# Substitutions in a nanobody against a nucleotidyltransferase domain

The surface covered by this nanobody lay on a bacterial polymerase beta nucleotidyltransferase domain-containing protein. It consisted mainly of a helix bearing hydrophobic, small polar and acidic side chains, beside an acidic patch of loops and strand. All structures and outcomes here were computed, and none was tested experimentally.

Target sequence: MDSERLGAVARTHRIRLLLQFGSTVTGRTHPGSDVDLAVLLDRRPESLDAQLDLVSDVASLLPGREADVSIINGADPLFLKQVTERCRLLYGSERALHELQIYAWKRYQDHRRFLAMEREYVVRKVDAVGR

Starting nanobody: EVQLVESGGGLVQPGGSLTLSCAASGFTFSRNFMAWYRQAPGKKRELVAFISSKGTTNYMDSVKGRFTISRDNAKNSVYLQMNSLRAEDTAVYYCAAIDVGSGPRSWGQGTLVTVSS

Predicted starting complex, target first:
């Protein structure tokens, strides 16, 4: 990956972090395996055109490789955990990555509590009907 | 030669559904991002949805939850499932193949969707 072009793309789109995740990080790769990329921006792009320009420019950093680019601003807790749990830092600071990992853990714990409360509500409704 | 052929447009009532199809040829379909654009009379063409080569989807806010973009790499086809159609969805819909880093490369001829009671 060309570091000068990476810096230019990151400045253009205000990329805070670029992460590699998925099978290419976990070691389950084949010749021509796709690369899973995640981008964290300073703020989510306002328009779909801006999103397309971003993912297109990021994918172009890996010529000859197919890249699947995901914007993780506002990602659901399970996906955010998947991305941050086992990843390689391609752009951005280690501090910013650690902050994201802490945030992802907190979001995941809150999600687990929400699912537990939802499951408890469903169980109570089933008990009431089945009595 | 790159060819994109849209189909599936028509007249539908508000709240109705349509599925648009786009058949592609003349390029390596599985390696391109694909998109649907639309153009209403007197308006600029606008991006509706796009799908990466691996199937990651993105939508404009006004269609999110109502439209679904999908692709079938074996058939070199991209689809737009449109549900809960509204009058403001009336437009000519265009399929596009997107060259990574350069924006849309090729356009189809379009298919007309009219949402009217």

Numbering runs sequentially along each chain, without an antibody scheme. Initially, binder F33, L47, F50 and I98 covered the helix's hydrophobic face, while binder R31 and K54 reached the acidic patch. Each design was made from the running best, at first the starting nanobody.

## Design 1: R31Y

Binder R31, in CDR1, formed a salt bridge with target E66. Its substitution by tyrosine tended to leave predicted binding alone. The ring only grazed E66, suggesting that this salt bridge was dispensable.

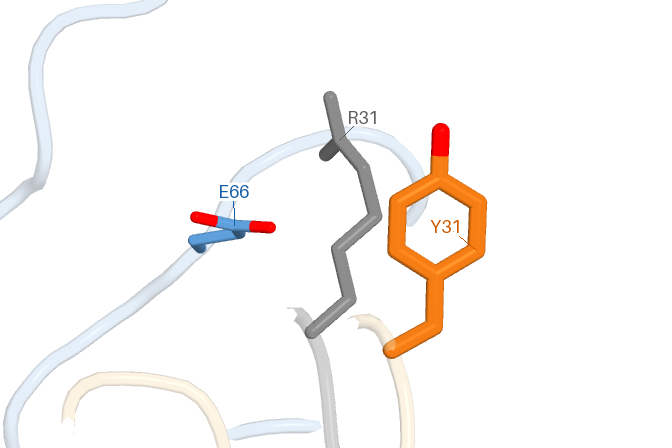
R31Y beside target E66, with the old side chain gray, the new one orange and the target blue. Only one of the repeated predictions is pictured each time, with dashes for its possible hydrogen bonds; the text goes by what most predictions agree on, which may be fewer bonds.

## Design 2: V100I

Binder V100, in CDR3, rested against target A59 and S60. When isoleucine was introduced, the verdict for predicted binding was no change. It kept both contacts, so the extra carbon apparently added little.

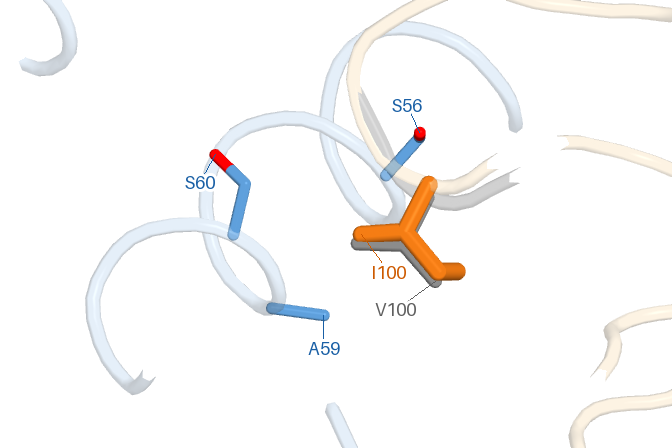
V100I with target S56, A59 and S60.

## Design 3: N58G

Binder N58, in CDR2, lightly brushed target L48 and Q51. With N58G, predicted binding improved, and the substitution was carried forward. Glycine made the same marginal contacts, and binder I98 lost its packing against target L52. The contacts did not explain the gain, though removing a side chain may have eased the fit against the helix.

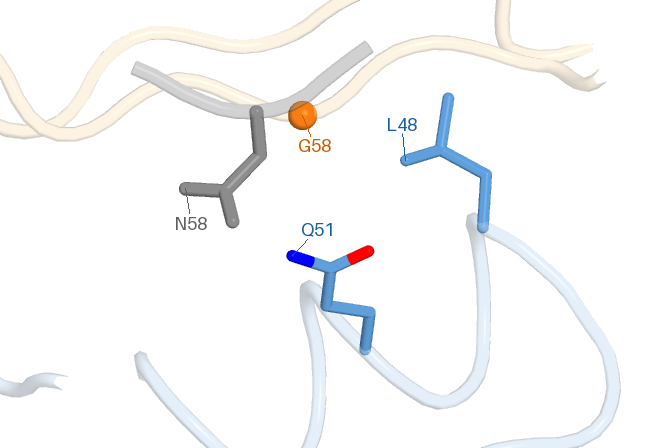
N58G with target L48 and Q51.

## Design 4: V100D

Binder V100 now lay against target S56, A59 and S60. Between V100D and the running best, the predicted advantage went to the running best by a wide margin. Aspartate only skimmed the two serines, although binder I98 regained target L52. A carboxylate is costly to remove from water and probably suited this uncharged spot on an acidic surface poorly.

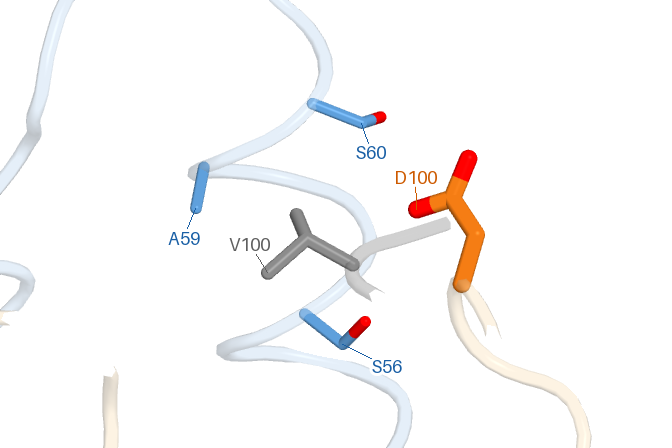
V100D with target S56, A59 and S60.

## Design 5: R31K

Binder R31 still paired with target E66. Versus the running best, R31K was predicted to bind about equally well. Lysine kept the charge but scarcely reached E66, again suggesting that the bridge mattered little.

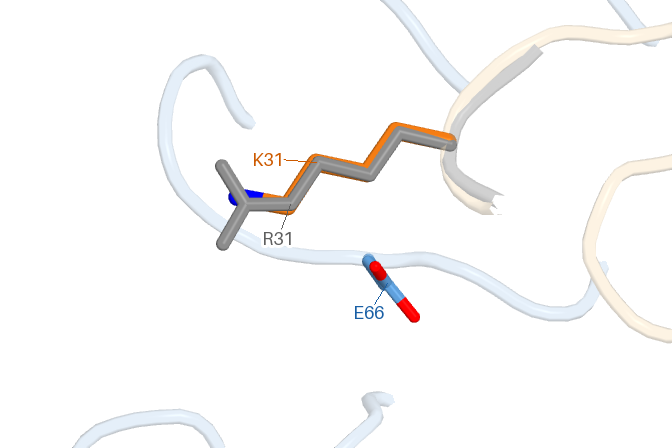
R31K with target E66.

## Design 6: F33Y+K54I

Binder F33, in CDR1, covered target L52 and V55; binder K54, in CDR2, lay against target D34 and D68 and formed salt bridges with D34 and E66. The paired substitutions tended to worsen predicted binding. Y33 made only glancing contacts, while I54 kept the packing without the bridges, and binder F50 gained target V55. Either a hydroxyl on a hydrophobic patch or the lost charge could have been responsible.

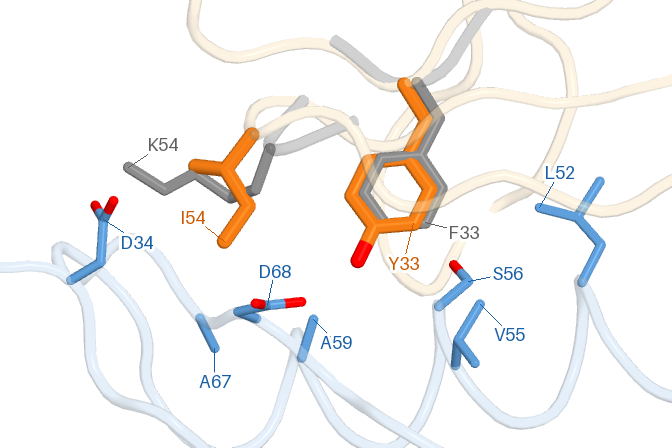
F33Y+K54I with target D34, L52, V55 and D68 among the surrounding residues.

## Design 7: F50L+Y59F

In CDR2, binder F50 sat against target L48, Q51 and L52, while binder Y59 grazed L48. When F50L+Y59F was introduced, the verdict for predicted binding was severe impairment. The nanobody could no longer be placed reliably. Losing the broad ring at position 50 seemed the likelier cause, but neither substitution was tried alone.

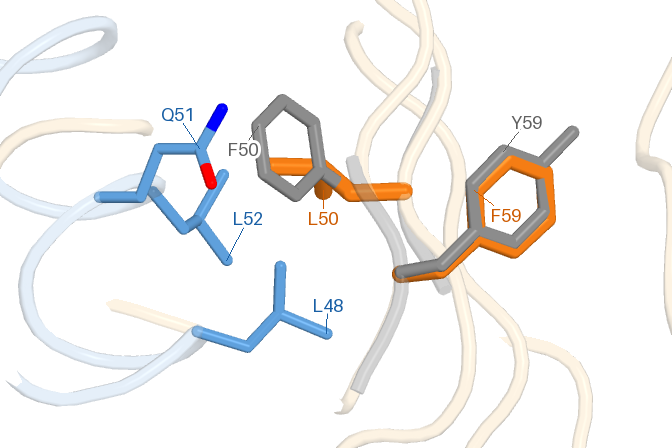
F50L+Y59F laid onto the earlier design's pose, with target L48, Q51 and L52.

## Design 8: T56V+G58V

Binder T56, in CDR2, hydrogen-bonded to target D68, and binder G58 lay near target L48 and Q51. With valine at both positions, predicted binding suffered greatly. No dependable binding geometry emerged. Valine lacks threonine's hydroxyl and is bulkier than glycine, so a lost hydrogen bond, crowding or both may have contributed.

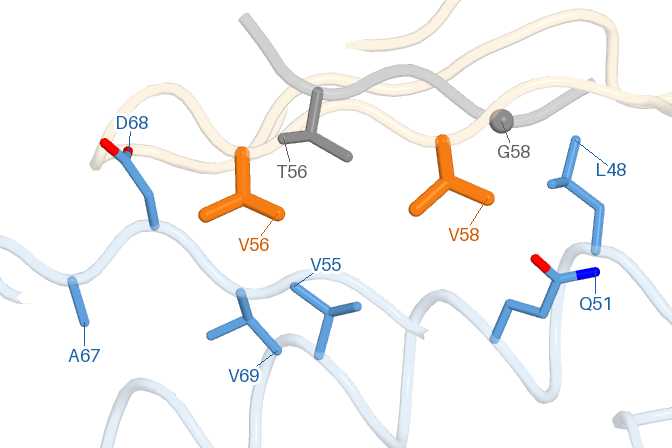
T56V+G58V with target L48, Q51, V55, A67, D68 and V69.

## Design 9: G101T

Binder G101, in CDR3, hydrogen-bonded through its backbone to target S56. Against G101T, the running best held the advantage in predicted binding. Threonine found no lasting contact with the target. Its branched side chain may have disfavored a backbone shape that glycine allowed.

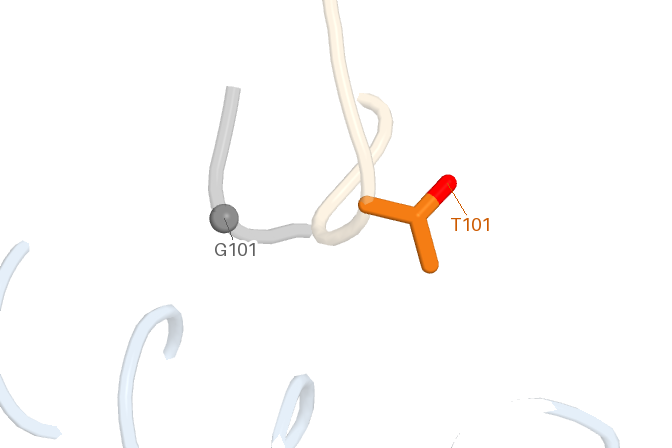
G101T with the old binder laid onto the new pose and no target residue close enough to draw.

## Design 10: K54R

Binder K54 lay against target D34 and D68, pairing its charge with D34 and E66. K54R was predicted to bind about as well as the running best. Arginine retained the packing and the D34 bridge, which apparently sufficed.

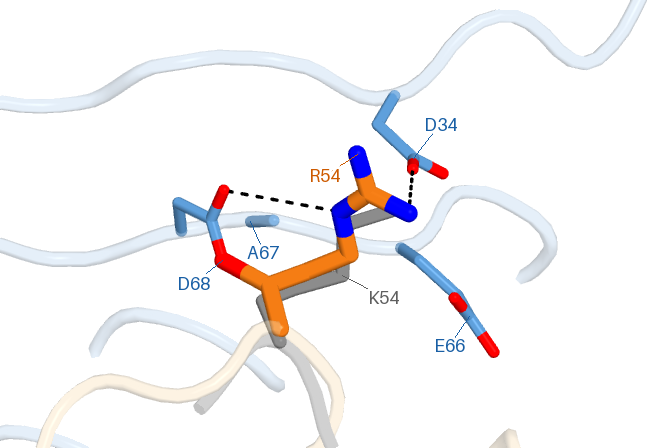
K54R with target D34, E66, A67 and D68.

## Design 11: G103R

Binder G103, in CDR3, had no consistent partner on the target. Substitution by arginine tended to improve predicted binding, and it was kept. R103 lay against target D53 and formed salt bridges with D53 and D57. Binder R105 also paired with D53, and binder G101 gained a backbone-to-backbone hydrogen bond with target S56. Matching the helix's negative charges probably anchored the whole loop.

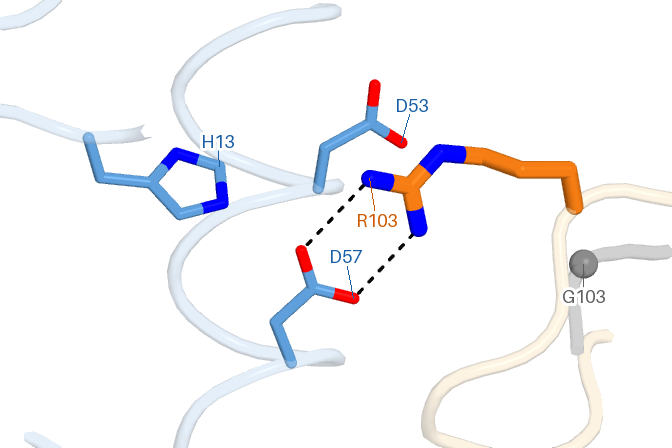
G103R with target H13, D53 and D57.

## Design 12: R31L

Binder R31 had retained its salt bridge to target E66. With R31L, predicted binding suffered badly. Leucine pressed against E66 and binder F50 gained target V55, but the new G101 hydrogen bond and R103's packing against target D53 disappeared. Since uncharged tyrosine had been tolerated, the trouble may have been a wholly nonpolar side chain beside a carboxylate.

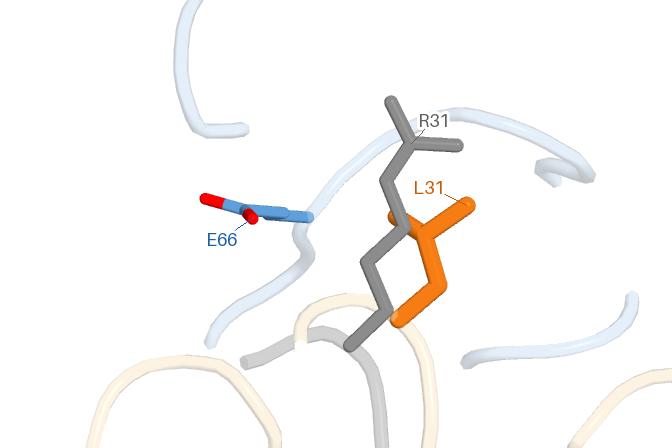
R31L with target E66.

## Design 13: K54V+T56S

Binder K54 contacted target D34 and D68, with a salt bridge to D34, and binder T56 hydrogen-bonded to D68. Between K54V+T56S and the running best, the predicted advantage went to the variant, and both substitutions were carried forward. V54 nestled against target D34, E66, A67 and D68, while the binder's new serine preserved the hydrogen bond. Broader packing may have outweighed the lost charge, though neither substitution could be credited alone.

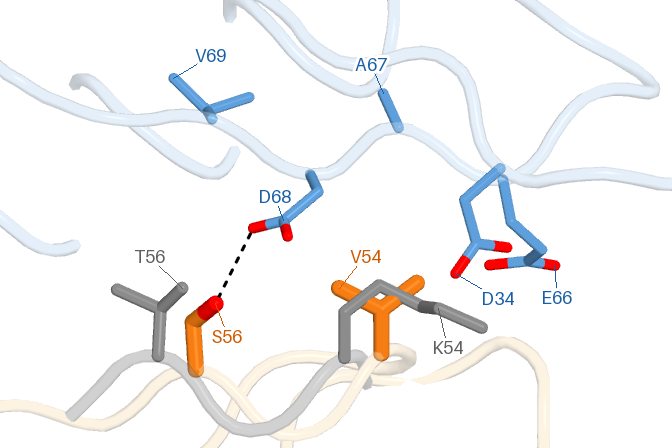
K54V+T56S with target D34, E66, A67, D68 and V69.

## Design 14: S53K+D99Y

Binder S53, in CDR2, hydrogen-bonded to target E66, and binder D99, in CDR3, grazed target S56. Versus the running best, S53K+D99Y was predicted to bind far worse. K53 formed a salt bridge with E66, while Y99 found no stable partner. Binder I98 regained target L52, but binder V54 lost target D34 and E66, and binder F33 lost target S56. The long lysine may have displaced its neighbors, or tyrosine may have disturbed CDR3.

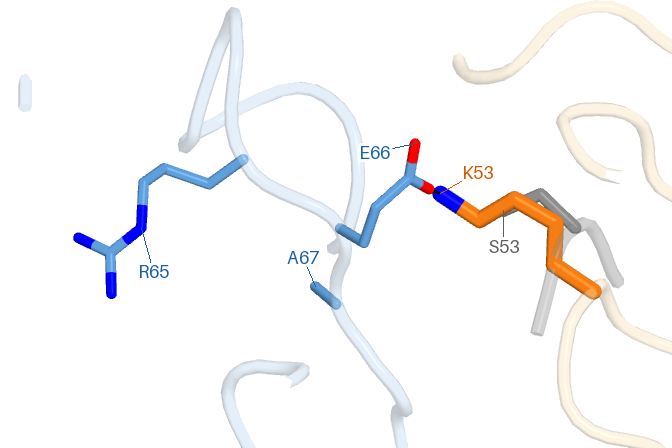
S53K with target R65, E66 and A67.

## Design 15: V100P

Binder V100 rested on target A59 and S60. Substitution by proline tended to leave predicted binding unchanged. Proline kept S60, while binder F33 picked up A59. Like valine and isoleucine, it offered a nonpolar surface, which seemed sufficient here.

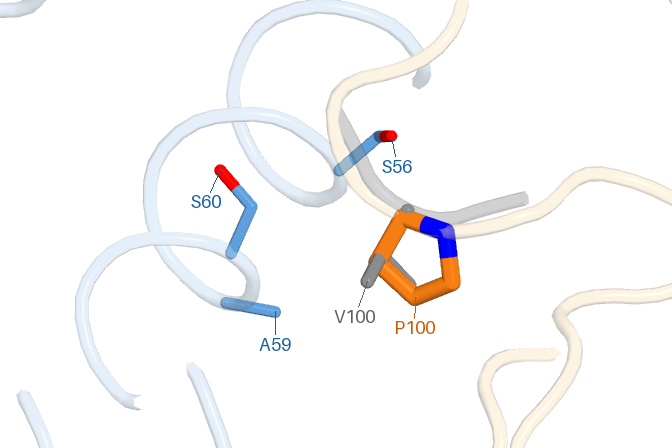
V100P with target S56, A59 and S60.

## Design 16: R31H

By now binder R31 only brushed target G64 and E66. When histidine was introduced, the verdict for predicted binding was no change. H31 grazed E66, binder I98 regained target L52, and binder V54 lost E66. This fitted a peripheral position that accepted various side chains bearing a polar group.

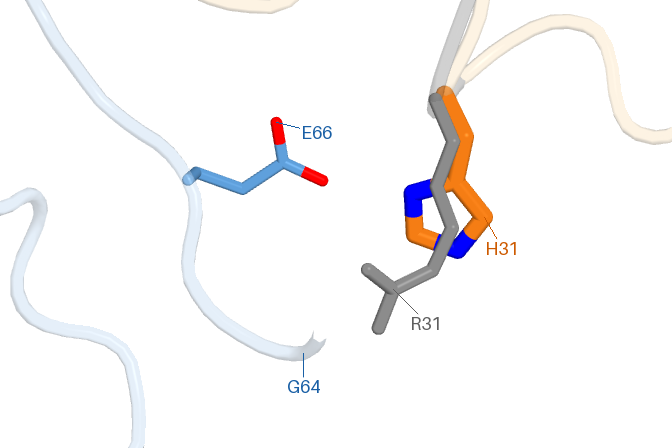
R31H with target G64 and E66.

## Design 17: F33G

Binder F33 covered target L52, V55 and S56. With F33G, predicted binding suffered severely. The nanobody's placement became uncertain, probably because removing the ring hollowed out the hydrophobic center of the interface.

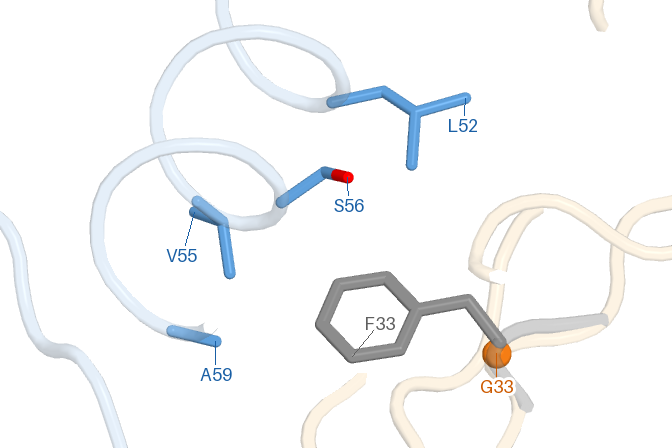
F33G laid onto the earlier design's pose, with target L52, V55, S56 and A59.

## Design 18: V54I+Y59W

Binder V54 contacted target D34, E66, A67 and D68, while binder Y59 just reached target L48. Against V54I+Y59W, the running best held a large advantage in predicted binding. I54 kept only E66 and D68, and W59 still merely brushed L48. Either larger side chain might have fitted poorly; their effects were not separated.

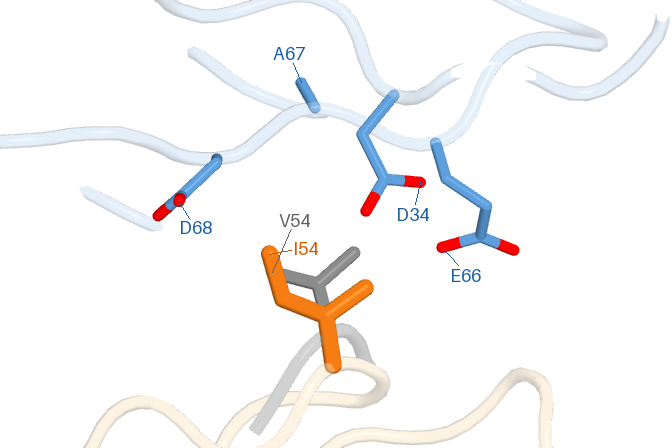
V54I with target D34, E66, A67 and D68.

## The final design

The overall best was design 13, carrying K54V+T56S+N58G+G103R. It was predicted to bind far better than the starting nanobody, with a confidently modelled interface.

Final sequence: EVQLVESGGGLVQPGGSLTLSCAASGFTFSRNFMAWYRQAPGKKRELVAFISSVGSTGYMDSVKGRFTISRDNAKNSVYLQMNSLRAEDTAVYYCAAIDVGSRPRSWGQGTLVTVSS

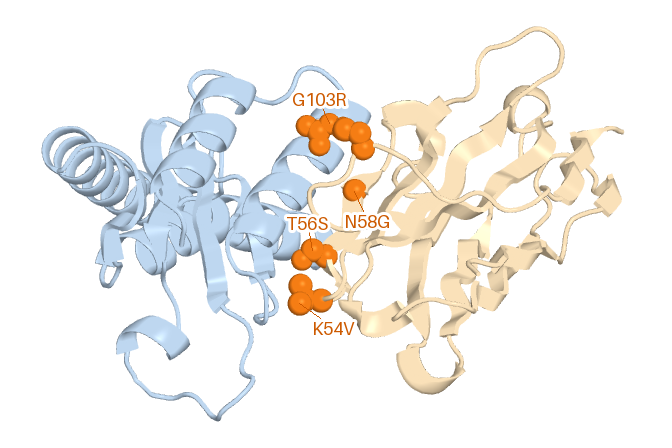
The final complex, with the target pale blue, the binder pale orange and side chains differing from the start as orange spheres.

## What this target wanted from a binder

The predictions favored a hydrophobic center, with binder F33, F50 and framework L47 covering target L48, L52 and V55. In CDR3 they favored a nonpolar residue at 100, glycine at 101 and arginine at 103, which met target D53 and D57 with support from binder R105.

In CDR2, the favored combination was compact: serines at 53 and 56 hydrogen-bonding to target E66 and D68, valine at 54 and glycine at 58. An acidic neighbor did not always call for a positive charge.

The binder substitutions to avoid, according to the predictions, were leucine at 31, glycine at 33, aspartate at 100 and threonine at 101. Adding a hydroxyl to F33, shrinking F50, removing the hydroxyl at 56 or enlarging the small CDR2 residues also looked risky, although that evidence came only from paired substitutions.